# Mutations in an antibody Fv against an ABM domain-containing protein

The target was an ABM domain-containing protein from Verrucomicrobiales.

Target sequence: MVFVNLQLRIKKGLESEFIEELNVLLKETRAYEGCHAVYFIQNQDDPSNLEFCSKWDSRQHYENYLQWRIDSGILEDVSNRYGDGDPVWRYFDLVSEF

Starting Fv, with heavy (HC) and light (LC) chains each numbered sequentially: VH: EVQLVQSGAEVKKPGESLRISCKGSGYDFASNLLEWVRQMPGKGLEWMGDIYARLDRTTYSPSFQGHVTISADKSISTAYLQWSSLKASDTAMYYCARRVRINGQYFRYWGQGTLVTVSS VL: DIVMTQTPLSLPVTPGEPASISCKSSQSLYNPWTKKESLTWYLQKPGQSPQLLIYWASNRYSGVPDRFSGSGSGTDFTLKISRVEAEDVGVYYCQNRGGIVKTFGQGTKLEIK

Modelled complex:
Amino acid sequence: MVFVNLQLRIKKGLESEFIEELNVLLKETRAYEGCHAVYFIQNQDDPSNLEFCSKWDSRQHYENYLQWRIDSGILEDVSNRYGDGDPVWRYFDLVSEF
Amino acid sequence: EVQLVQSGAEVKKPGESLRISCKGSGYDFASNLLEWVRQMPGKGLEWMGDIYARLDRTTYSPSFQGHVTISADKSISTAYLQWSSLKASDTAMYYCARRVRINGQYFRYWGQGTLVTVSS
Amino acid sequence: DIVMTQTPLSLPVTPGEPASISCKSSQSLYNPWTKKESLTWYLQKPGQSPQLLIYWASNRYSGVPDRFSGSGSGTDFTLKISRVEAEDVGVYYCQNRGGIVKTFGQGTKLEIK
């Protein structure tokens, strides 16, 4: 079980449009093999910072999903339209759940 | 196996309408970008636009905006390129193309092309 | 839109000699999400659909002979053929995939002589 955090910077003024498109795409993400949860979150102090927190069976399941998005060309396309900086991926073990 | 199969050659007159097609198979059609490329006789390649069917989003090169319509029918894995009123300058070869990565290998597929001839 | 400029437009080559094609973009083609140069090379042989040679500026497509190589970054890219063979005749195109509009270069016609 892995938690994956992906941190993005989005072009100022395009955040709402990005959210609308990603809400469609994230339904496919949630349905992808090995996915248990997806949270799409926006920094309250910096609206151009948008992130995903997702829970997967394994890091390999997430990497398979990411490769599928790369293969489709949609990752590059979304980056060209909305991206404004370097993404950051972080991978976590679940230590405790309350 | 990934395949892009285009509709057959067309001979048309100026002012007529036309829709040509590109049927994709062997991949998830709706979750992959599909592009249209024009090649006028003796000329280079021109990117016309693309469609991402899952998002129902089309993008056009400025040179083609308002002159053609790109669309798709997800239920039959088919993309379309359409003119409401053809001009002689629309005489060209039209290709559909897409990208996919299968088993860690990058693939770029092109349809066989559809020749459109517009003359009096 | 990103403008793609190829040089030369015509390239006569004696078989066995090297060839080099330049492709310059008006804007950087580096993509920070994929960490790749979004530049692709194609060959269109006479009477055929275009075929992929190089993707991400330097990755040789499956089945492409190792005499073909791509290099470059940012705005400056090069396709090299170490030893031209008769079967290499055709028109070579670079394509920008770093913009929303995925423009092609004008093409370079490679001829034997």

All structures and binding outcomes below were computed by a model, and none was measured experimentally.

1. The first design put leucine in place of HC Arg54, which had formed a salt bridge with target Glu28, and serine in place of LC Gly99, whose backbone had hydrogen-bonded to target Asn80. Predicted binding was improved, and this design became the running best. HC Leu54 lay against Glu28, LC Ser99 kept the backbone bond, and neighboring LC Ile100 now reached Asn80. The salt bridge was evidently dispensable, although the gain could not be assigned to either mutation.

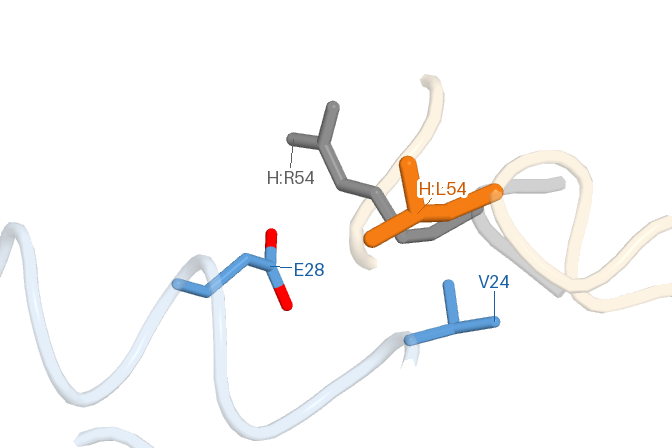
Leucine in place of HC Arg54 beside target Val24 and Glu28, with the old side chain gray, the new one orange and target residues blue. Dashes in these pictures mark polar contacts in a single prediction; only those that persist from model to model count as bonds in the text.

2. Lysine was placed at HC Arg101, which had touched target Gln67 and paired with Asp71. Histidine replaced LC Trp33, which had rested on a largely nonpolar patch of target Leu8, Ile10, Phe18, Leu75, Val78, Ser79, Gly83 and Pro87. Predicted binding was essentially unchanged, and the running best stood. The lysine preserved the Asp71 salt bridge, while the histidine reached only Leu75, Ser79 and Pro87. Retaining a positive charge and a flat ring may have sufficed.

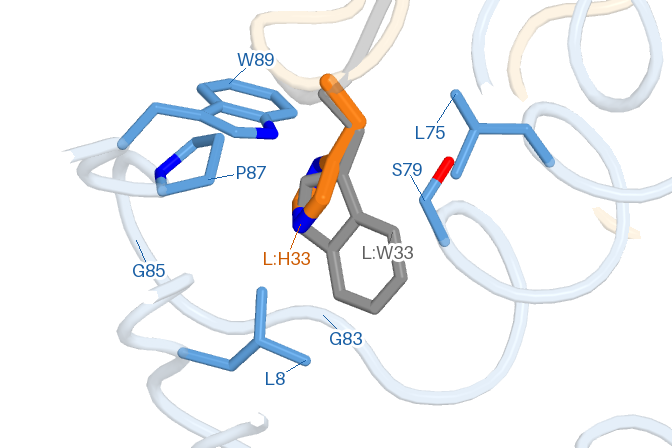
Histidine in place of LC Trp33, with target residues including Leu8, Leu75, Ser79 and Pro87.

3. LC Asn31, in CDR-L1, had hydrogen-bonded to target Ser79 and was changed to methionine. The mutation was computed to be strongly unfavorable. Methionine lay against target Glu76, the Ser79 bond disappeared, and LC Ser38 and LC Arg97 lost their polar contacts with Glu76. A long nonpolar side chain probably suited this polar stretch of helix poorly and disturbed the surrounding bonds.

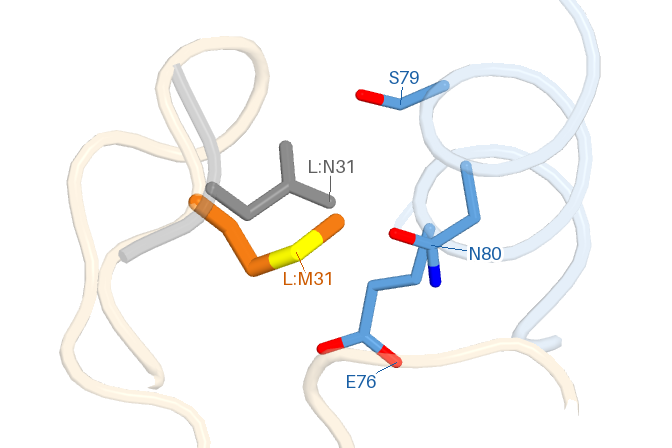
Methionine in place of LC Asn31, with target Glu76, Ser79 and Asn80.

4. This design had arginine in place of HC Asp50, whose negative charge had sat close to target Asp77. Predicted binding was reduced. The arginine formed a salt bridge with Asp77 but also approached target Arg81. Meanwhile LC Lys102 lost its own bridge to Asp77, and HC Arg57 no longer rested on Arg81. The mutation seemed to exchange one repulsion for another, crowding a site already rich in positive charge.

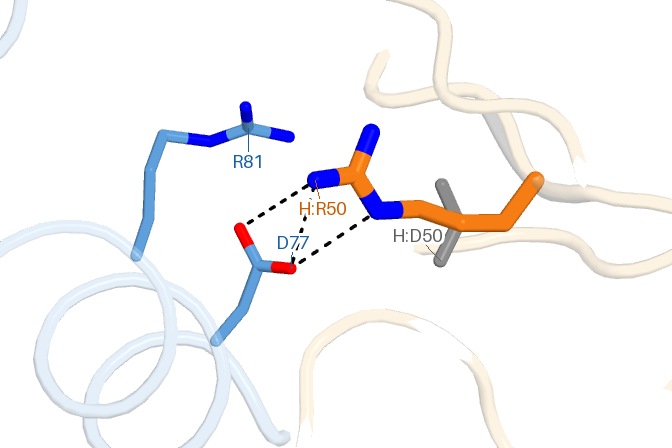
Arginine in place of HC Asp50, with target Asp77 and Arg81.

5. Alanine replaced HC Tyr106, which had only grazed target Asp71, and threonine replaced LC Trp33 on the nonpolar patch. A large reduction in predicted binding followed. The alanine made no lasting contact. The threonine touched target Leu75, Ser79, Pro87 and Trp89 and hydrogen-bonded to Ser79, but missed Leu8, Ile10 and Phe18. Since histidine had been tolerated with similarly limited reach, loss of the aromatic ring was a plausible cause, though the HC mutation could also have contributed.

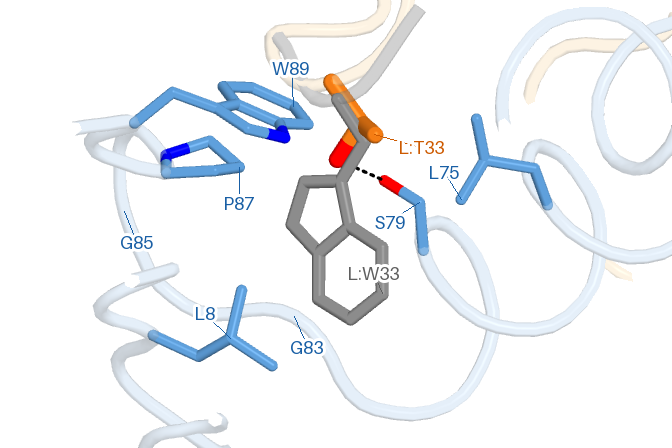
Threonine in place of LC Trp33, with target residues including Leu75, Ser79, Pro87 and Trp89.

6. HC Arg57, in CDR-H2, had formed salt bridges with target Glu21 and Asp77 while lying against Arg81. It became glutamate, and LC Gly98, which had brushed target Asn80, became histidine. Predicted binding was greatly reduced. The glutamate paired with Arg81 but gave up both original bridges and brought a like charge near Glu21, while the histidine bonded to Asn80 through the backbone. Charge reversal beside the acidic residues was the likelier cause, but it was not tested alone.

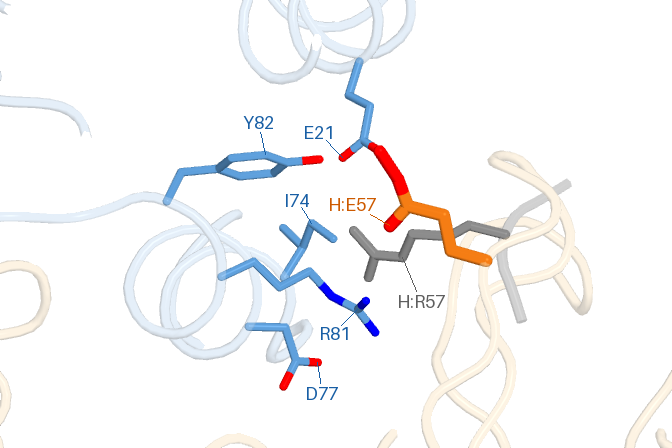
Glutamate in place of HC Arg57, with target residues including Glu21, Asp77 and Arg81.

7. Leucine was introduced in place of HC Ser31, which had hydrogen-bonded to target Glu28, together with isoleucine in place of LC Trp33 on the nonpolar patch. The pair was computed to be highly unfavorable. The leucine touched Glu28 and Trp68 without the hydrogen bond, and the isoleucine covered much the same target residues as threonine had. Hydrophobicity alone apparently did not substitute for a ring at LC position 33, although the lost Glu28 bond offered another explanation.

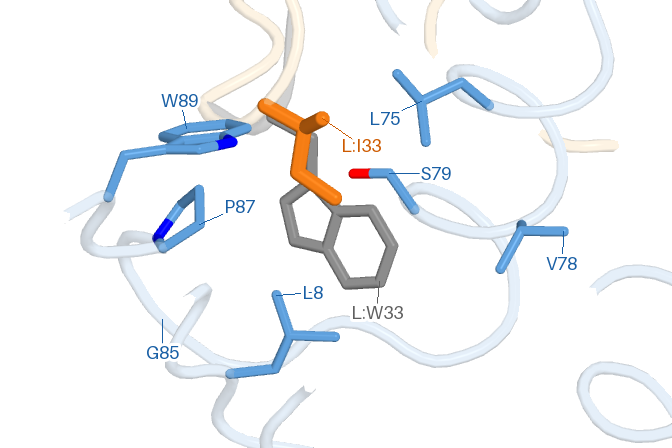
Isoleucine in place of LC Trp33, with target residues including Leu75, Ser79, Pro87 and Trp89.

8. Glycine replaced LC Ser38, a hydrogen-bond partner of target Glu76, and lysine replaced LC Gly98, at the edge of target Asn80. Predicted binding was reduced relative to the running best. The lysine made a backbone bond to Asn80, but the glycine had no stable contact, and LC Trp33 slipped away from target Ile10 and Phe18. Removing the serine hydroxyl may have loosened CDR-L1, or the long lysine may have fitted poorly.

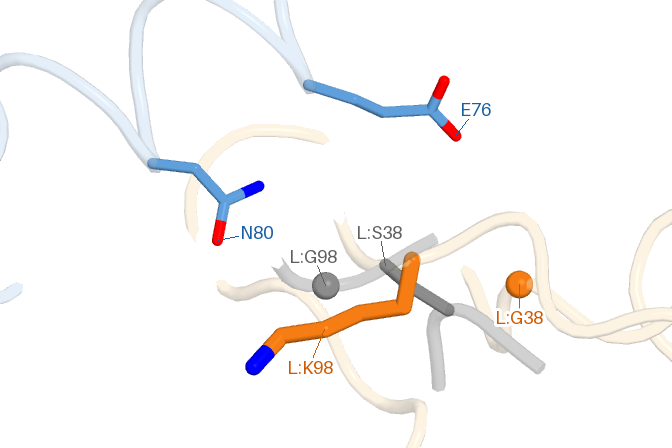
Lysine in place of LC Gly98 and glycine in place of LC Ser38, with target Glu76 and Asn80.

9. This design carried histidine in place of HC Phe107, which had no persistent target contact, and lysine in place of LC Arg97, which had a salt bridge to target Glu76 and a backbone bond to Asn80. It was computed to be favorable and became the running best. The lysine kept only the backbone bond, and the histidine stayed clear of the target. Elsewhere, HC Leu54 reached target Val24, HC Arg101 reached Trp68, and LC Asn31 reached Glu76. The mutated residues' own contacts did not explain the gain, which may have been indirect.

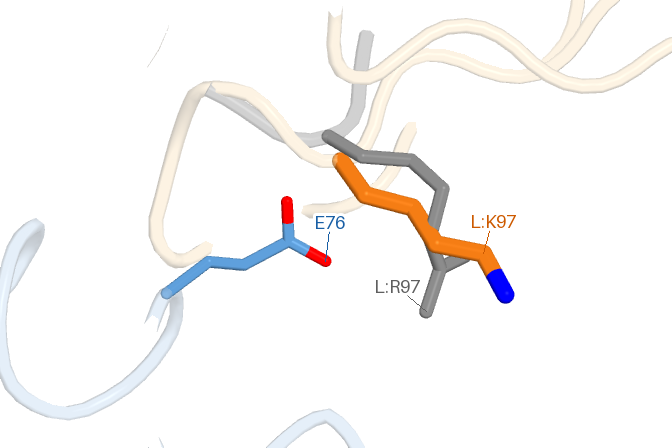
Lysine in place of LC Arg97, with target Glu76.

10. HC Arg99, in CDR-H3, had formed a salt bridge with target Glu76 and was changed to lysine. Predicted binding was reduced. The bridge survived, but HC Leu33 lost contact with target Asp77, HC Arg101 with Trp68, and LC Asn31 with Glu76. Charge alone therefore seemed insufficient, and arginine's broad guanidinium group may have helped to seat the neighboring loops.

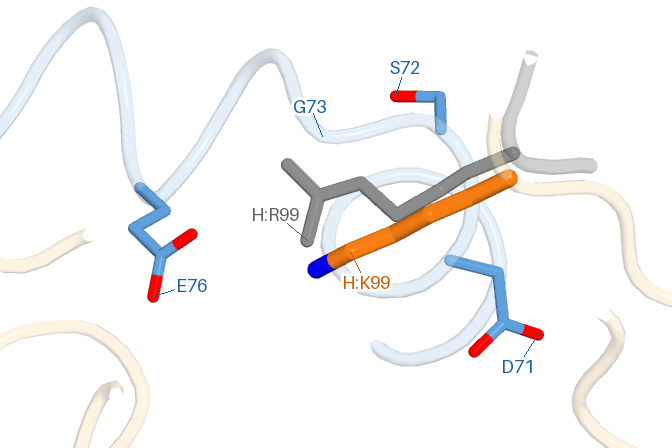
Lysine in place of HC Arg99, with target Asp71, Ser72, Gly73 and Glu76.

11. Lysine was next put in place of HC Arg57, the partner of target Glu21 and Asp77. The mutation left predicted binding about the same and was not carried forward. The lysine kept the Glu21 bridge, exchanged Asp77 for target Glu17, and still lay against Arg81. Taken with the glutamate design, this suggested that the position needed a positive charge but had some freedom in its acidic partners.

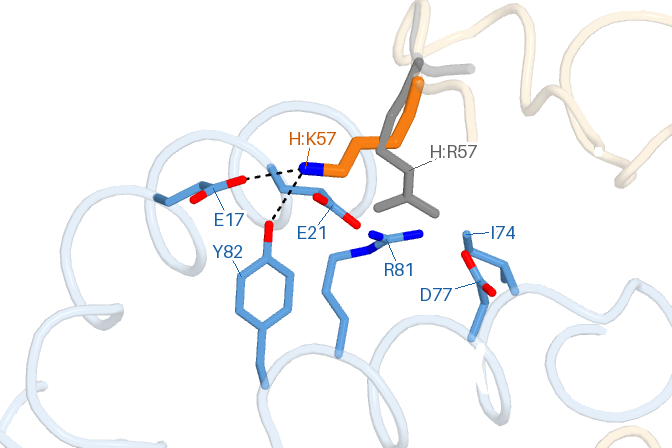
Lysine in place of HC Arg57, with target residues including Glu17, Glu21, Asp77 and Arg81.

12. Tyrosine replaced HC Leu54, which had rested on target Val24 and Glu28, and serine replaced LC Gly98, which had scarcely met target Asn80. No appreciable change in binding was predicted, so the running best remained. The tyrosine covered the same residues as leucine. The serine gained a backbone bond to Asn80 while LC Lys97 lost one, so the design may simply have traded equivalent contacts.

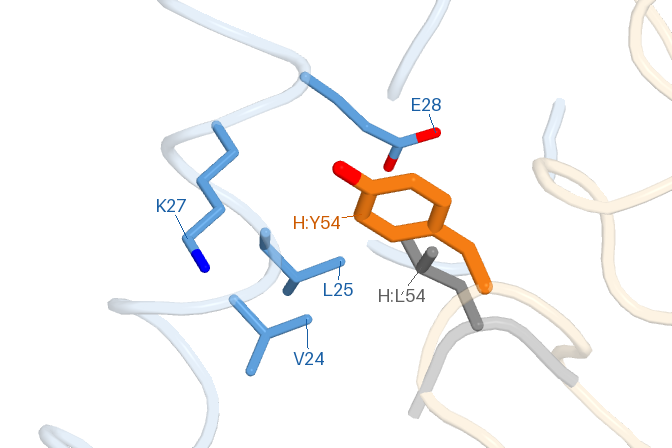
Tyrosine in place of HC Leu54, with target Val24, Leu25, Lys27 and Glu28.

13. Lysine in place of HC Arg57, which had bridged target Glu21 and Asp77, was combined with methionine in place of HC Arg99, which had bridged target Glu76. The combination was computed to be unfavorable. The lysine retained the Glu21 bridge, whereas the methionine lost Glu76 and only skimmed Asp71. Because the lysine had been neutral on its own, the loss most likely came from removing HC Arg99.

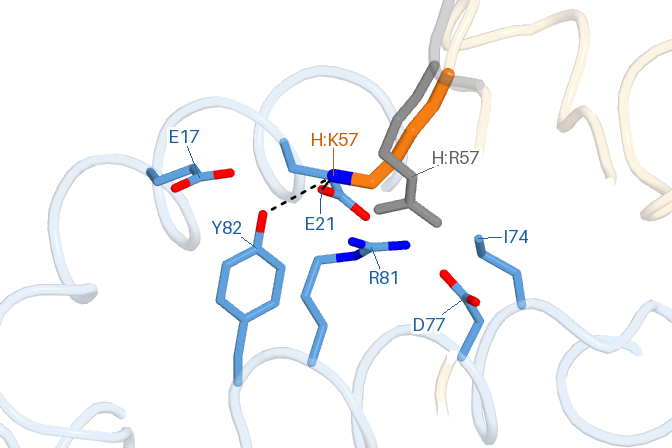
Lysine in place of HC Arg57, with target residues including Glu21, Asp77 and Arg81.

14. This design had methionine in place of HC Leu54, next to target Val24 and Glu28, and tyrosine in place of LC Trp33 on the nonpolar patch. Predicted binding was effectively unchanged, and neither mutation was kept. The methionine reproduced the leucine's contacts, and the tyrosine lay on target Leu8, Leu75, Ser79 and Pro87. Designs with histidine or tyrosine at LC position 33 had held level while those with threonine or isoleucine had fallen, suggesting a preference for a ring, although each carried another mutation.

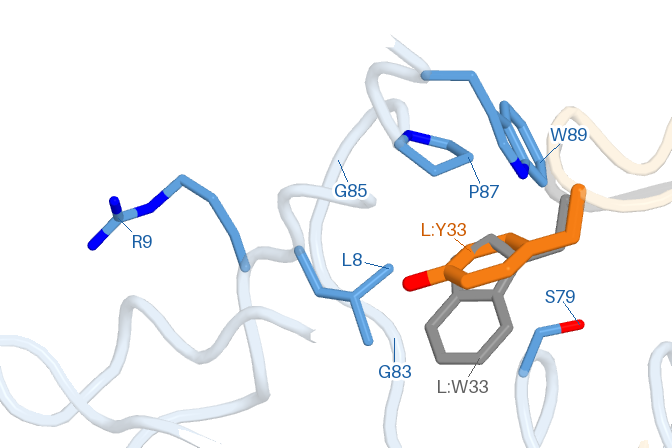
Tyrosine in place of LC Trp33, with target residues including Leu8, Ser79 and Pro87.

15. HC Asp28, which had sat near the like charge of target Glu28, became tyrosine, and LC Ser99, backbone-bonded to target Asn80, became arginine. The pair was computed to be neutral, leaving the running best in place. The tyrosine removed the repulsion and met target Trp68. However, LC positions 97 and 99 lost their bonds to Asn80, which bonded to LC Gly98 instead. Gains and losses may have cancelled.

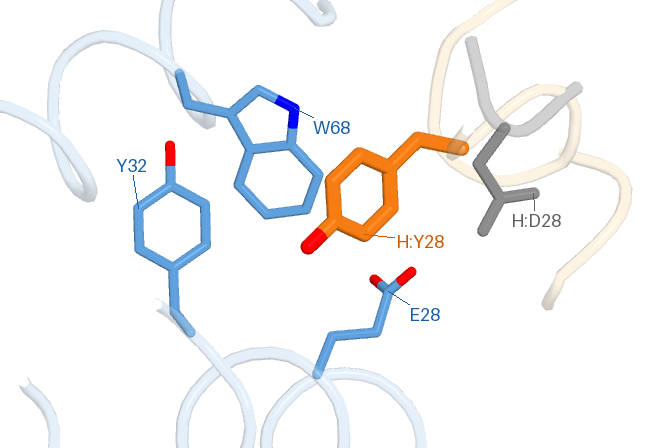
Tyrosine in place of HC Asp28, with target Glu28, Tyr32 and Trp68.

16. Valine was substituted for LC Thr34, which had touched target Ile70, Leu75 and Glu76, and leucine for LC Lys35, which had lain on target Trp89. These mutations reduced predicted binding. The valine kept the threonine's contacts, but the leucine did not hold on to Trp89, and LC Lys36 left Ile70. Lysine's reach or threonine's hydroxyl may have mattered more than added hydrophobicity.

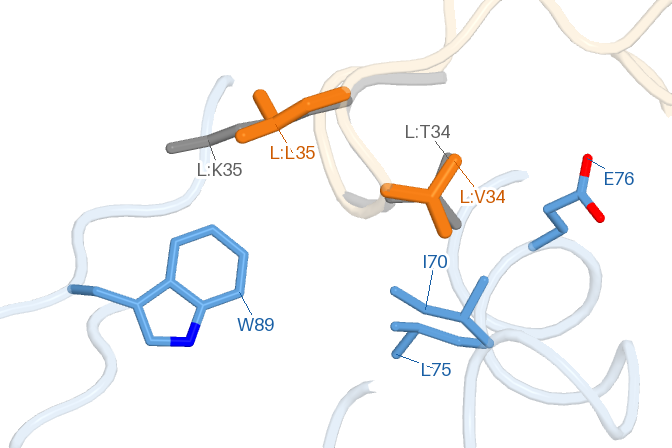
Valine in place of LC Thr34 and leucine in place of LC Lys35, with target Ile70, Leu75, Glu76 and Trp89.

17. HC Leu33, in CDR-H1, had touched target Gly73 and Asp77 and shared a backbone hydrogen bond with Ser72. With isoleucine in its place, predicted binding was improved, and the design became the running best. The isoleucine gave up Ser72 and Gly73 but lay against Ile74 and Asp77. HC Arg99 settled against target Asp71 and Ser72, and HC Asp50 was no longer close to Asp77. Branching nearer the backbone probably gave a better fit against the start of this helix.

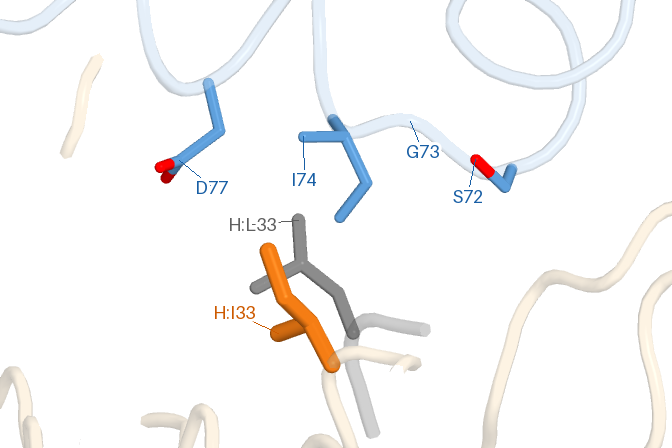
Isoleucine in place of HC Leu33, with target Ser72, Gly73, Ile74 and Asp77.

18. Glycine replaced HC Ile102, which had no regular target contact, and serine replaced LC Pro32, which had rested on target Asp86. Predicted binding was about level with the running best, which was retained. The glycine made no contact, while the serine hydrogen-bonded to Asp86 and LC Trp33 bonded to the backbone of target Gly85. These gains may have been offset, since LC Asn31 lost a bond to Asn80 and LC Trp33 left Phe18.

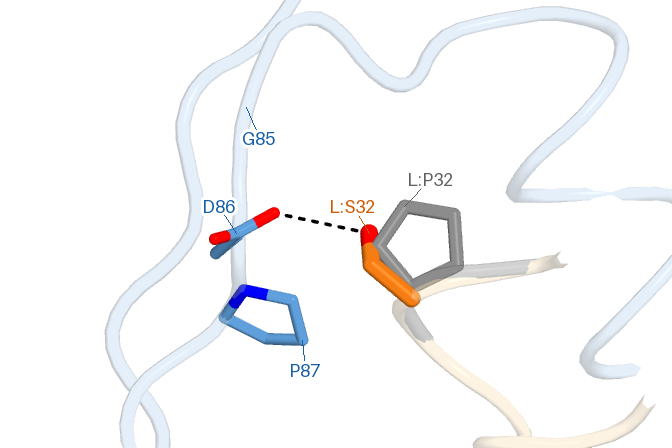
Serine in place of LC Pro32, with target Gly85, Asp86 and Pro87.

Design 17 was the best overall, with a confidently modelled interface and predicted binding much improved over the start. It carried HC Ile33, HC Leu54, HC His107, LC Lys97 and LC Ser99.

Final sequence: VH: EVQLVQSGAEVKKPGESLRISCKGSGYDFASNILEWVRQMPGKGLEWMGDIYALLDRTTYSPSFQGHVTISADKSISTAYLQWSSLKASDTAMYYCARRVRINGQYHRYWGQGTLVTVSS VL: DIVMTQTPLSLPVTPGEPASISCKSSQSLYNPWTKKESLTWYLQKPGQSPQLLIYWASNRYSGVPDRFSGSGSGTDFTLKISRVEAEDVGVYYCQNKGSIVKTFGQGTKLEIK

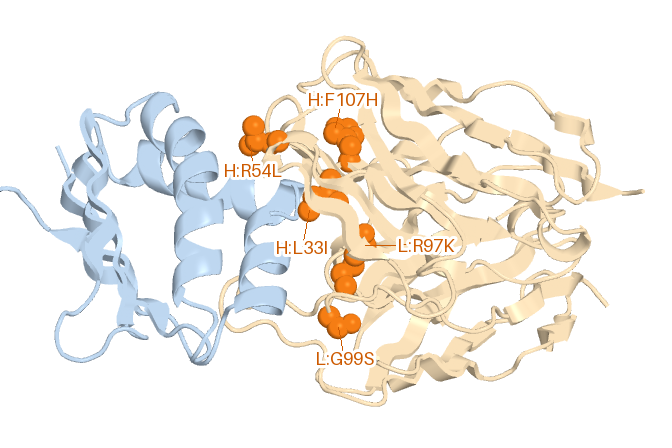
The final complex, with the target pale blue, the binder pale orange and side chains that differ from the start as orange spheres.

Along the target helices from Gln67 to Arg81, the predictions favored specific side chains: arginine at HC position 99 facing Glu76, a positive residue at HC 101 facing Asp71, and isoleucine at HC 33 against Ile74. They also favored the small polar LC Asn31 and LC Ser38 for bonding to Ser79 and Glu76, while the CDR-L3 backbone held Asn80. Over the nonpolar patch around target Leu8, Leu75 and Pro87, they favored an aromatic ring at LC 33, with tryptophan reaching furthest. On the helix bearing target Glu21, Val24 and Glu28, they favored a positive charge at HC 57 and accepted leucine, methionine or tyrosine at HC 54.

The predictions disfavored arginine at HC 50, lysine or methionine at HC 99, and methionine at LC 31. With less certainty, because the mutations came in pairs, they also disfavored an acid at HC 57, small branched residues at LC 33, bulky ones at LC 98, and nonpolar replacements at HC 31, LC 34 and LC 35. Overall, they favored close fit and intact polar contacts over simply adding salt bridges or hydrophobic surface.